The target is the cytochrome b5 heme-binding domain-containing protein from Triparma laevis.

Target sequence: MQLDTLVLGFGLMDWNRLKQSSKDLPQLRGTGLKNYTLEEVRNHKSLHDCWIVLRGVVYNVSAYLAYHPGGSRIIEKFAGEECTEEFDKYHQWVNIEGLVGVLKVGFIAKK

Starting nanobody, numbered sequentially along the chain: QVQLVESGGGSVQAGGSLRLSCAASGSVLKDYPLAWFRQAPGKGREGVAVIVGVIRYVDAVKGRFTISQDNAKNTLYLQMNSLKPEDTAMYYCAANSDVGPGFVFSASQPGWYWGQGTQVTVSS

This is the structural model for those sequences.
């Protein structure tokens, strides 16, 4: 009853509140942004430790998965992978920086 | 498939601490949303804390309870500090098979697997 007065929702408004009230959603733990190989990114394939690569940027999207309007499974398919082409098929007009910019952990290393 | 077994409940005076454990089967801790719920006598089962790629707490326990997991031991924990009589309840470990569109941290959300529960009693 007291707990029921604040049901924890996972909609876009809840995501915006979380971004505003949280420190270190990507779990950098004091490290800065780093360069990663795709092999290193592939180690991050679980629901609770889910990284994707989009346009050369590495994001730890774990905090966002439950807030995704299409469900977490669509994003989980790309855990540990480069997903730019698939992202652009469905989200070409989404402001990715506004949505998940706070989740950056680094960049794919140059050749 | 999913098996969850809680332990660590008991009686404690207000202000005290307890740590609940939940032994989980297989890859549940890695791949499933994880949560603690509680149910006081005559009341519905209420959310306490959830891990779903991010940790969230209900306001009533924020700052006092800590949810955590140890994947090497396949164990989910709830560290409960500064306990109050209103924390008295049966505590349930839970895992959910699905994080679909419109997910809400609520016992009525479909897809929860439940443990049997462990009793926590906080006396004044």
């Amino acid at each position: 009853m007291q707990l029921d007065t604040l049901v924890l929702g996972f909609g876009l408004m809840d995501w915006n509140r979380l971004k505003q009230s949280s420190k270190d959603l990507p779990q950098l733990r004091g490290t800065g942004l780093k360069n990663y190989t795709l092999e290193e990114v592939r180690n991050h394939k679980s629901l609770h430790d889910c990284w994707i690569v989009l346009r050369g940027v590495v994001y730890n999207v774990s905090a966002y998965l439950a807030y995704h309007p299409g469900g977490s499974r669509i994003i989980e398919k790309f855990a540990g992978e480069e997903c730019t082409e698939e992202f652009d098929k469905y989200h070409q007009w989404v402001n990715i920086e506004g949505l998940v910019g706070v989740l950056k952990v680094g960049f794919i290393a140059k050749k | 498939q999913v098996q969850l077994v809680e332990s660590g409940g008991g009686s404690v005076q207000a202000g005290g601490s307890l740590r609940l454990s939940c032994a989980a089967s297989g890859s549940v801790l890695k791949d499933y949303p994880l949560a603690w719920f509680r149910q006081a006598p005559g009341k519905g089962r209420e959310g306490v804390a959830v891990i779903v790629g991010v940790i969230r707490y209900v306001d009533a326990v924020k700052g006092r309870f800590t949810i955590s997991q140890d994947n090497a031991k396949n164990t989910l924990y709830l560290q409960m500090n500064s306990l109050k009589p209103e924390d008295t309840a049966m505590y349930y470990c839970a895992a959910n098979s699905d994080v679909g569109p419109g997910f809400v941290f609520s016992a009525s959300q479909p897809g929860w697997y439940w443990g049997q529960g462990t009793q926590v009693t906080v006396s004044s």

All structures and outcomes here are model predictions, and none has been tested experimentally.

The first variant combined I51F in CDR2 with G100N and P101V in CDR3. Ile51 had rested against the target's His48, Gly100 had grazed its Gly71, and Pro101 had covered its Gly70 and Gly71. The substitutions made predicted binding essentially no different. Phe51 kept the His48 contact, Asn100 found no steady partner, and Val101 retained only Gly70. The binder's Val99 lost its main-chain pairing with target Ser72. The starting design remained the reference.

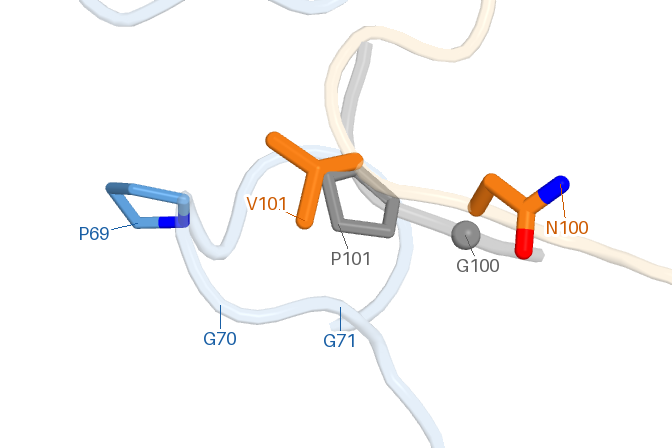
P101V and G100N beside target Pro69, Gly70 and Gly71, with old side chains gray, new ones orange and target residues blue. Here and below, any dashes link polar atoms that lie close in one sampled model; the text goes by what most predictions agree on, which may be fewer bonds.

Next came D31I in CDR1, R56Y in CDR2 and D98E in CDR3. Asp31 and Asp98 had brushed the target's Leu47 and Arg73, respectively, while Arg56 lay against its Leu8 and Phe10 and hydrogen-bonded to its Tyr67. This variant lost much of its predicted affinity and was dropped. It could not be placed reliably on the target, so no contacts were available to explain the loss.

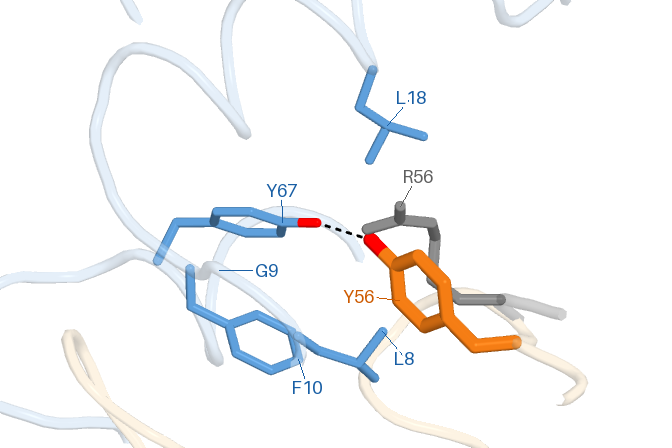
R56Y near target Leu8, Phe10 and Tyr67.

D31N was then tried with N96K and V99I in CDR3. Asp31 had only skimmed target Leu47, and Asn96 had no lasting contact, but Val99 sat against target Ala66 and Ser72, hydrogen-bonding to the latter through its backbone. The changes were predicted to make the nanobody bind better, and this variant became the reference. Ile99 kept those interactions and also reached target Leu47 and Leu65, while Asn31 stayed peripheral and Lys96 unengaged. Nearby, the binder's Gly102 gained a main-chain hydrogen bond with target Pro69, and its Phe103 met target Ala66. Isoleucine's extra carbon probably filled a hydrophobic recess, although the substitution was not tested alone.

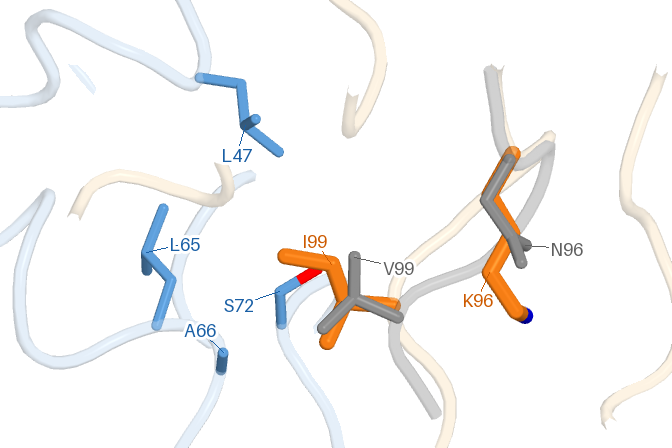
V99I and N96K, with target Leu47, Leu65, Ala66 and Ser72.

G53A and G102K replaced glycines in CDR2 and CDR3 whose backbones had hydrogen-bonded to the target's His48 and Pro69, respectively. The modelled interface was less stable, and the reference stood. Both bonds disappeared: Ala53 leaned on target Ser62, Lys102 hardly reached Pro69, and CDR1 rearranged its contacts around His48. One or both sites may need glycine's small size or conformational freedom to bring the backbone close.

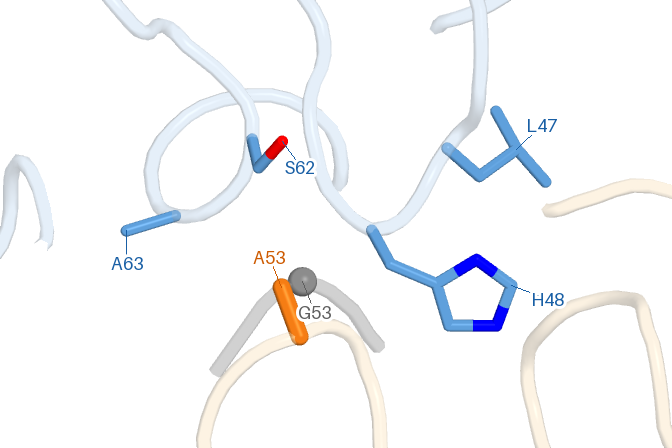
G53A among target Leu47, His48, Ser62 and Ala63.

The next variant carried L34Y in CDR1 and F105L in CDR3. Leu34 had been at the fringe of target His48, while Phe105 held target Leu8 through both packing and a main-chain hydrogen bond. The predicted consequence was preserved binding, and neither substitution was kept. Tyr34 remained marginal and Leu105 reproduced both interactions, suggesting that position 105 did not need a ring.

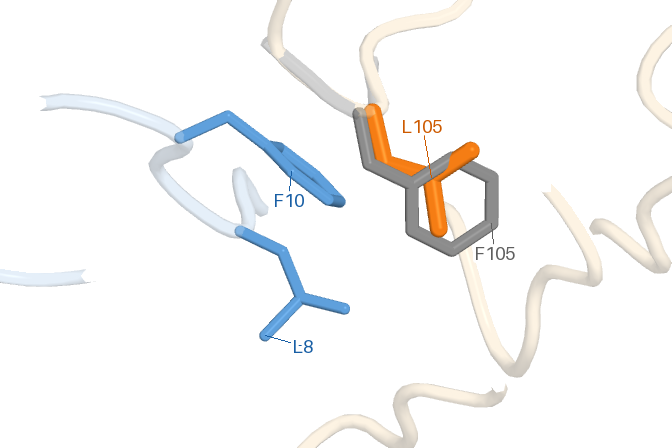
F105L next to target Leu8 and Phe10.

R56F was paired with G102D. In the reference, Arg56 lay on the target's Leu8 and Phe10 and now hydrogen-bonded to its Gly9 backbone, while Gly102 bonded to its Pro69. The pair made predicted binding far weaker and was discarded. Phe56 preserved the packing but could offer no side-chain hydrogen bond, and Asp102 kept the Pro69 bond. In CDR1, Lys30 and Pro33 came away from target Ser46 and Leu47, and Tyr32 traded its bond to His48 for packing. Either losing the arginine or adding an acid could have been responsible.

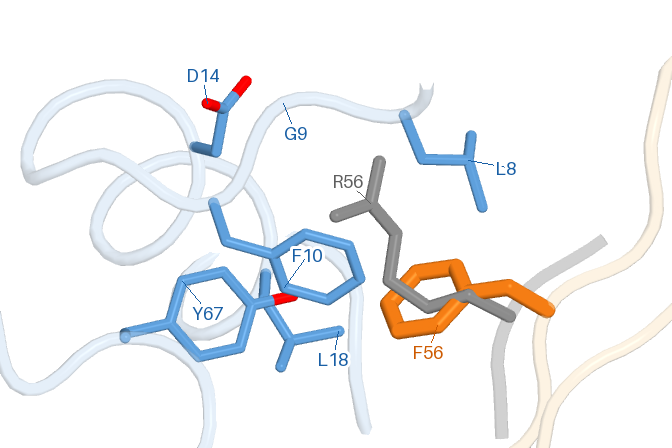
R56F with target Leu8, Gly9, Phe10 and Tyr67.

I99P and F103E both altered CDR3. Ile99 had nestled among target Leu47, Leu65, Ala66 and Ser72, and Phe103 had rested on target Phe10 and Ala66. The variant suffered a large loss of predicted affinity and was not retained. No dependable pose emerged, but proline lacks a backbone NH to donate, and glutamate would likely be a poor fit on a nonpolar patch.

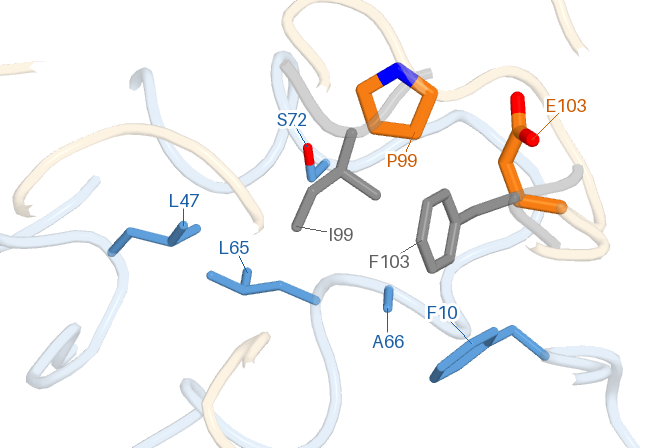
I99P and F103E with target Phe10, Leu47, Leu65, Ala66 and Ser72.

L29S in CDR1 came with F105Y. Leu29 had used its backbone to bond to target His48, and Phe105 had paired with and leaned on target Leu8. In the model, the nanobody bound about as before, leaving the reference unchanged. Ser29 and Tyr105 maintained all these interactions, as might be expected where the main chain does much of the work.

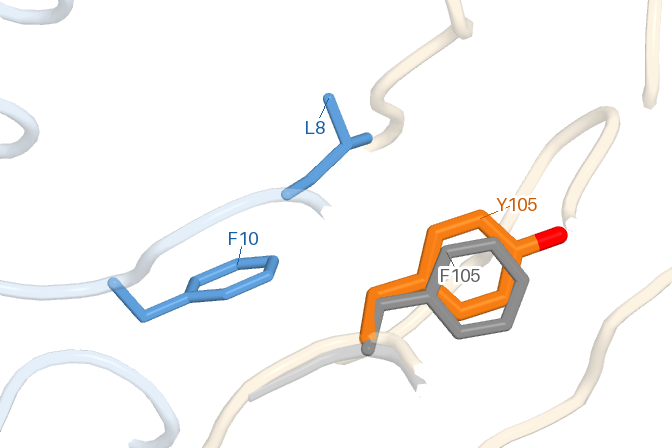
F105Y alongside target Leu8 and Phe10.

I99P returned, this time with K30D in CDR1. Lys30 had lain against target Ser46, and Ile99 had occupied the recess by target Leu47 and Leu65 while bonding to Ser72. The resulting interface was predicted to be less stable, and the variant was set aside. Asp30 formed a main-chain bond with Leu47, but Pro99 kept only a glancing contact with Ser72. The binder's Arg56 and Gly102 also lost their bonds to target Gly9 and Pro69. Vacating the recess was the likeliest cause, and the milder decline hinted that F103E had added to the earlier loss.

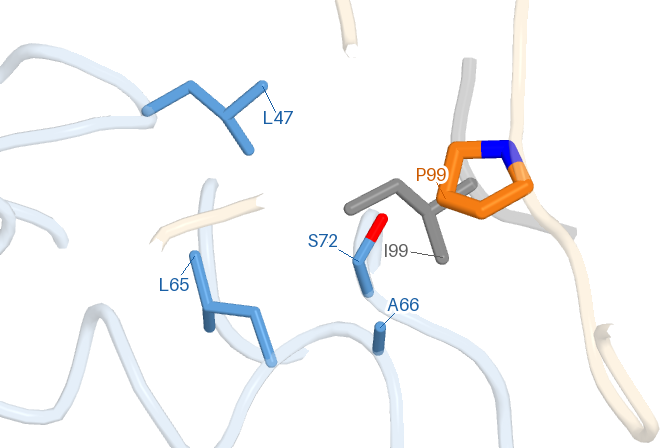
I99P by target Leu47, Leu65, Ala66 and Ser72.

R56Y and G102D were then combined, again replacing the arginine on target Leu8, Gly9 and Phe10 and the glycine bonded to target Pro69. The computed consequence was greatly weakened binding, so the reference held. Tyr56 packed on the same residues as arginine and hydrogen-bonded to target Tyr67, while Asp102 retained its bond. However, the binder's Val58 left target Leu8 and its Phe103 left target Ala66. Restoring a hydrogen bond at 56 was apparently not enough. Every aromatic tried there had accompanied a large drop, though G102D was shared by this variant and the R56F one.

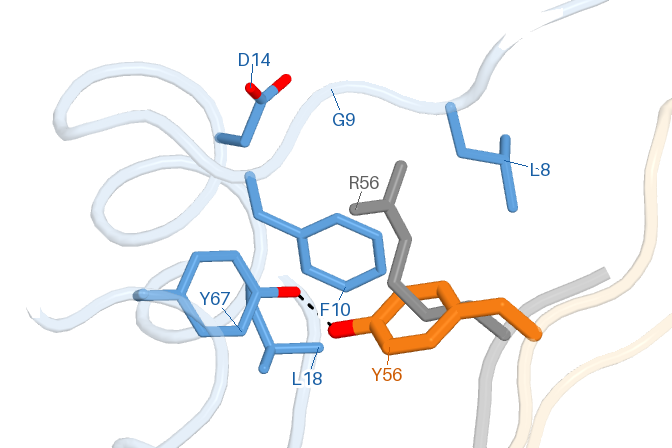
R56Y amid target Leu8, Gly9, Phe10 and Tyr67.

V54I in CDR2 was joined by G100P. Val54 had contacted target Ala63, and Gly100 had only brushed target Gly71. Together they made predicted binding stronger, and both entered the reference. Ile54 extended to target Leu18 while keeping Ala63, and Pro100 remained at the margin. The gain came even though Arg56 let go of target Leu8 and Gly9, and Gly102 of target Pro69. Added hydrophobic burial, a CDR3 stiffened by proline, or both could account for it.

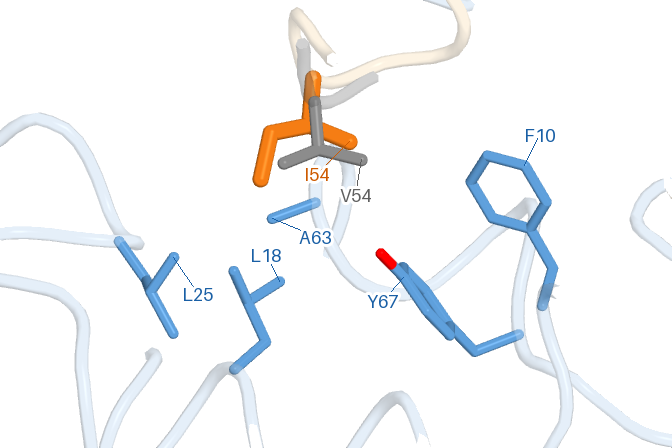
V54I with target Phe10, Leu18, Leu25, Ala63 and Tyr67.

Y32H in CDR1 and V52I in CDR2 followed. Tyr32 had made a backbone hydrogen bond to target His48, and Val52 had sat against target Phe10 and Ala66. This variant roughly kept its predicted affinity and was not carried forward. His32 and Ile52 made the same contacts as their predecessors, so here isoleucine's extra carbon seemingly found nothing new to reach.

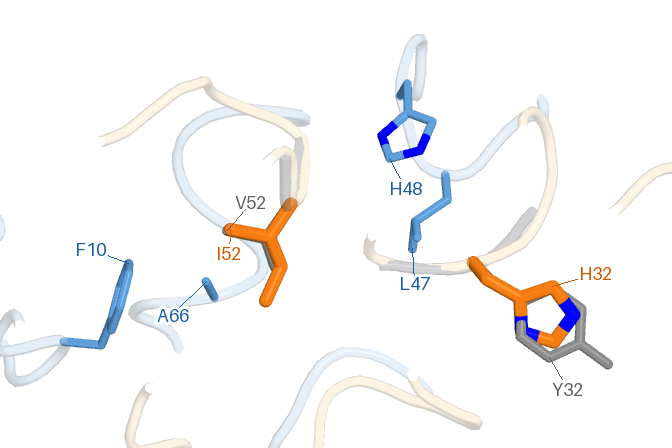
V52I and Y32H with target Phe10, Leu47, His48 and Ala66.

D98Q was tested with I99T. Asp98 by now formed a salt bridge with target Arg73, and Ile99 still filled the recess beside target Ser72. The substitutions were predicted to make the nanobody bind far worse and were rejected. The model settled on no trustworthy arrangement. Glutamine removes the bridge's negative charge, and threonine brings a hydroxyl to a mostly nonpolar site, so either might have mattered.

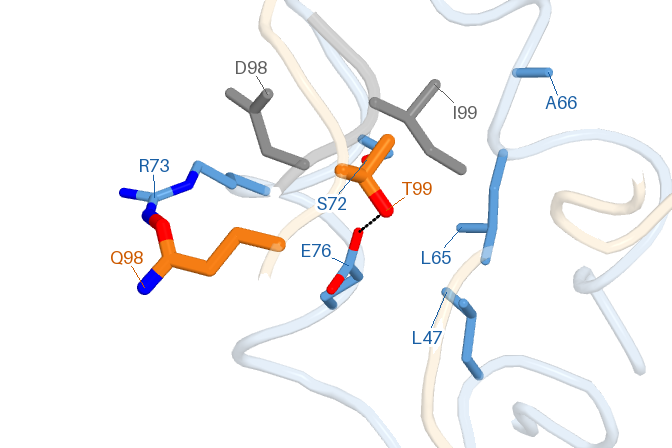
I99T and D98Q near target Leu47, Leu65, Ser72 and Arg73.

I99S came with V104I, also in CDR3. Ile99 had contacted target Leu47, Leu65, Ala66 and Ser72, whereas Val104 had merely grazed target Leu8. The modelled interface was much less stable, and the reference was retained. Neither new residue held a steady contact, and the binder's Pro101 slipped off target Gly71. Serine was probably too small and polar to anchor the loop, in keeping with the threonine variant.

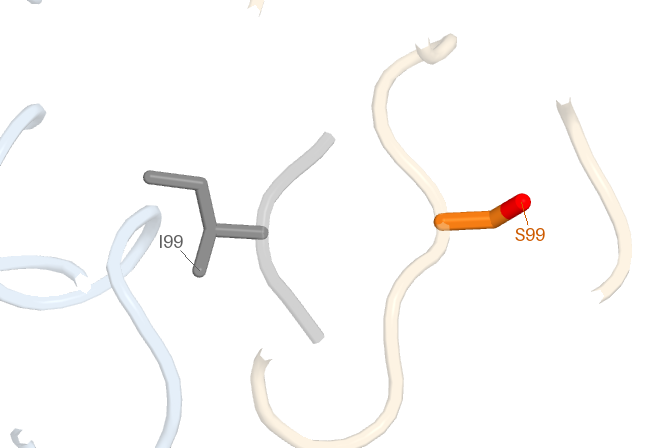
I99S, with the old binder laid onto the new pose and no target residue close enough to draw.

K30R, R56K and F105L were made together. Lys30 had touched target Ser46, Arg56 had lain on target Phe10 and bonded to Tyr67, and Phe105 had held target Leu8. The expected consequence was weakened binding, and none was kept. Arg30 only skimmed the target's Ser46 to His48 stretch, Lys56 kept Phe10 but lost the Tyr67 bond, and Leu105 preserved its contacts. Since F105L had been tolerated earlier, suspicion fell on the other substitutions. Positive charge alone may not replace arginine's longer, flat guanidinium group at 56.

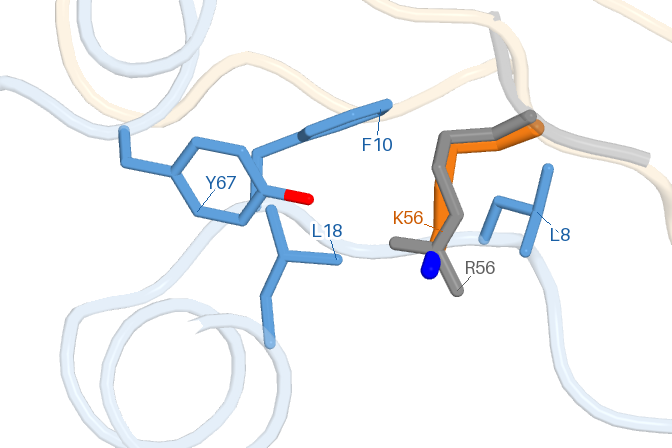
R56K beside target Leu8, Phe10, Leu18 and Tyr67.

Y32R and I51Y changed neighbors of target His48, which Tyr32 had bonded through its backbone and Ile51 had touched with its side chain. The pair made predicted binding stronger and was adopted. Arg32 and Tyr51 kept those same interactions, and the binder's Arg56 regained target Leu8. The contacts did little to explain the gain, particularly as the variants with His32 or Phe51 had shown no benefit.

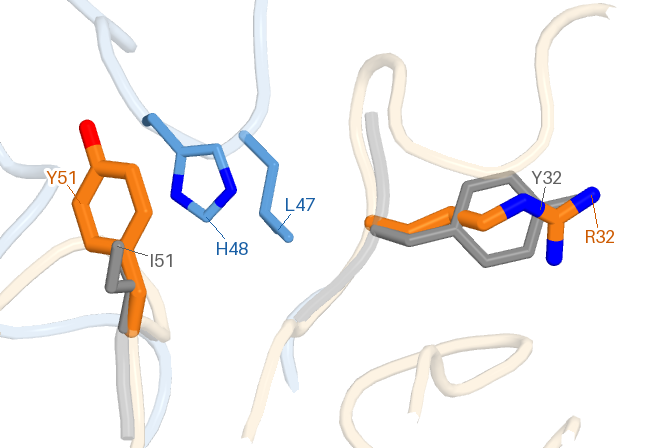
Y32R and I51Y near target Leu47 and His48.

This last variant was the best overall, carrying D31N, Y32R, I51Y, V54I, N96K, V99I and G100P. It had a confidently modelled interface and was predicted to bind far better than the starting nanobody.

Final sequence: QVQLVESGGGSVQAGGSLRLSCAASGSVLKNRPLAWFRQAPGKGREGVAVYVGIIRYVDAVKGRFTISQDNAKNTLYLQMNSLKPEDTAMYYCAAKSDIPPGFVFSASQPGWYWGQGTQVTVSS

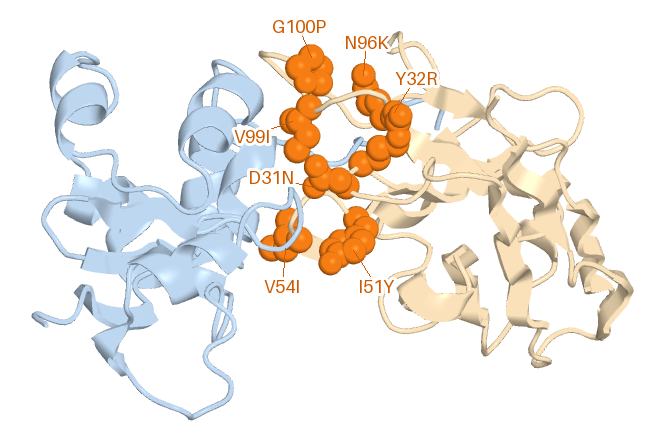
The final complex, with the target pale blue, the binder pale orange and side chains that differ from the start as orange spheres.

For this target, the predictions favor a binder that fills its hydrophobic patches while keeping main-chain hydrogen bonds to its His48 and Ser72. The clearest preference is for isoleucine at binder position 99, against target Leu47, Leu65 and Ala66; variants with proline, serine or threonine there all fared worse. They also favor Ile54 reaching target Leu18 and Ala63, Arg56 on target Leu8 and Phe10, and nonpolar residues at 52 and 103 against Phe10. Around target His48, the best design used the backbones of Arg32 and Gly53 and the side chain of Tyr51, while Pro101 covered target Gly70 and Gly71. Binder position 105 accepted leucine or tyrosine in place of phenylalanine. Because substitutions always came in groups, the cautions are provisional, but the predictions argue against aromatics or lysine at 56, an acid at 103, and replacing Asp98 or the glycines at 53 and 102.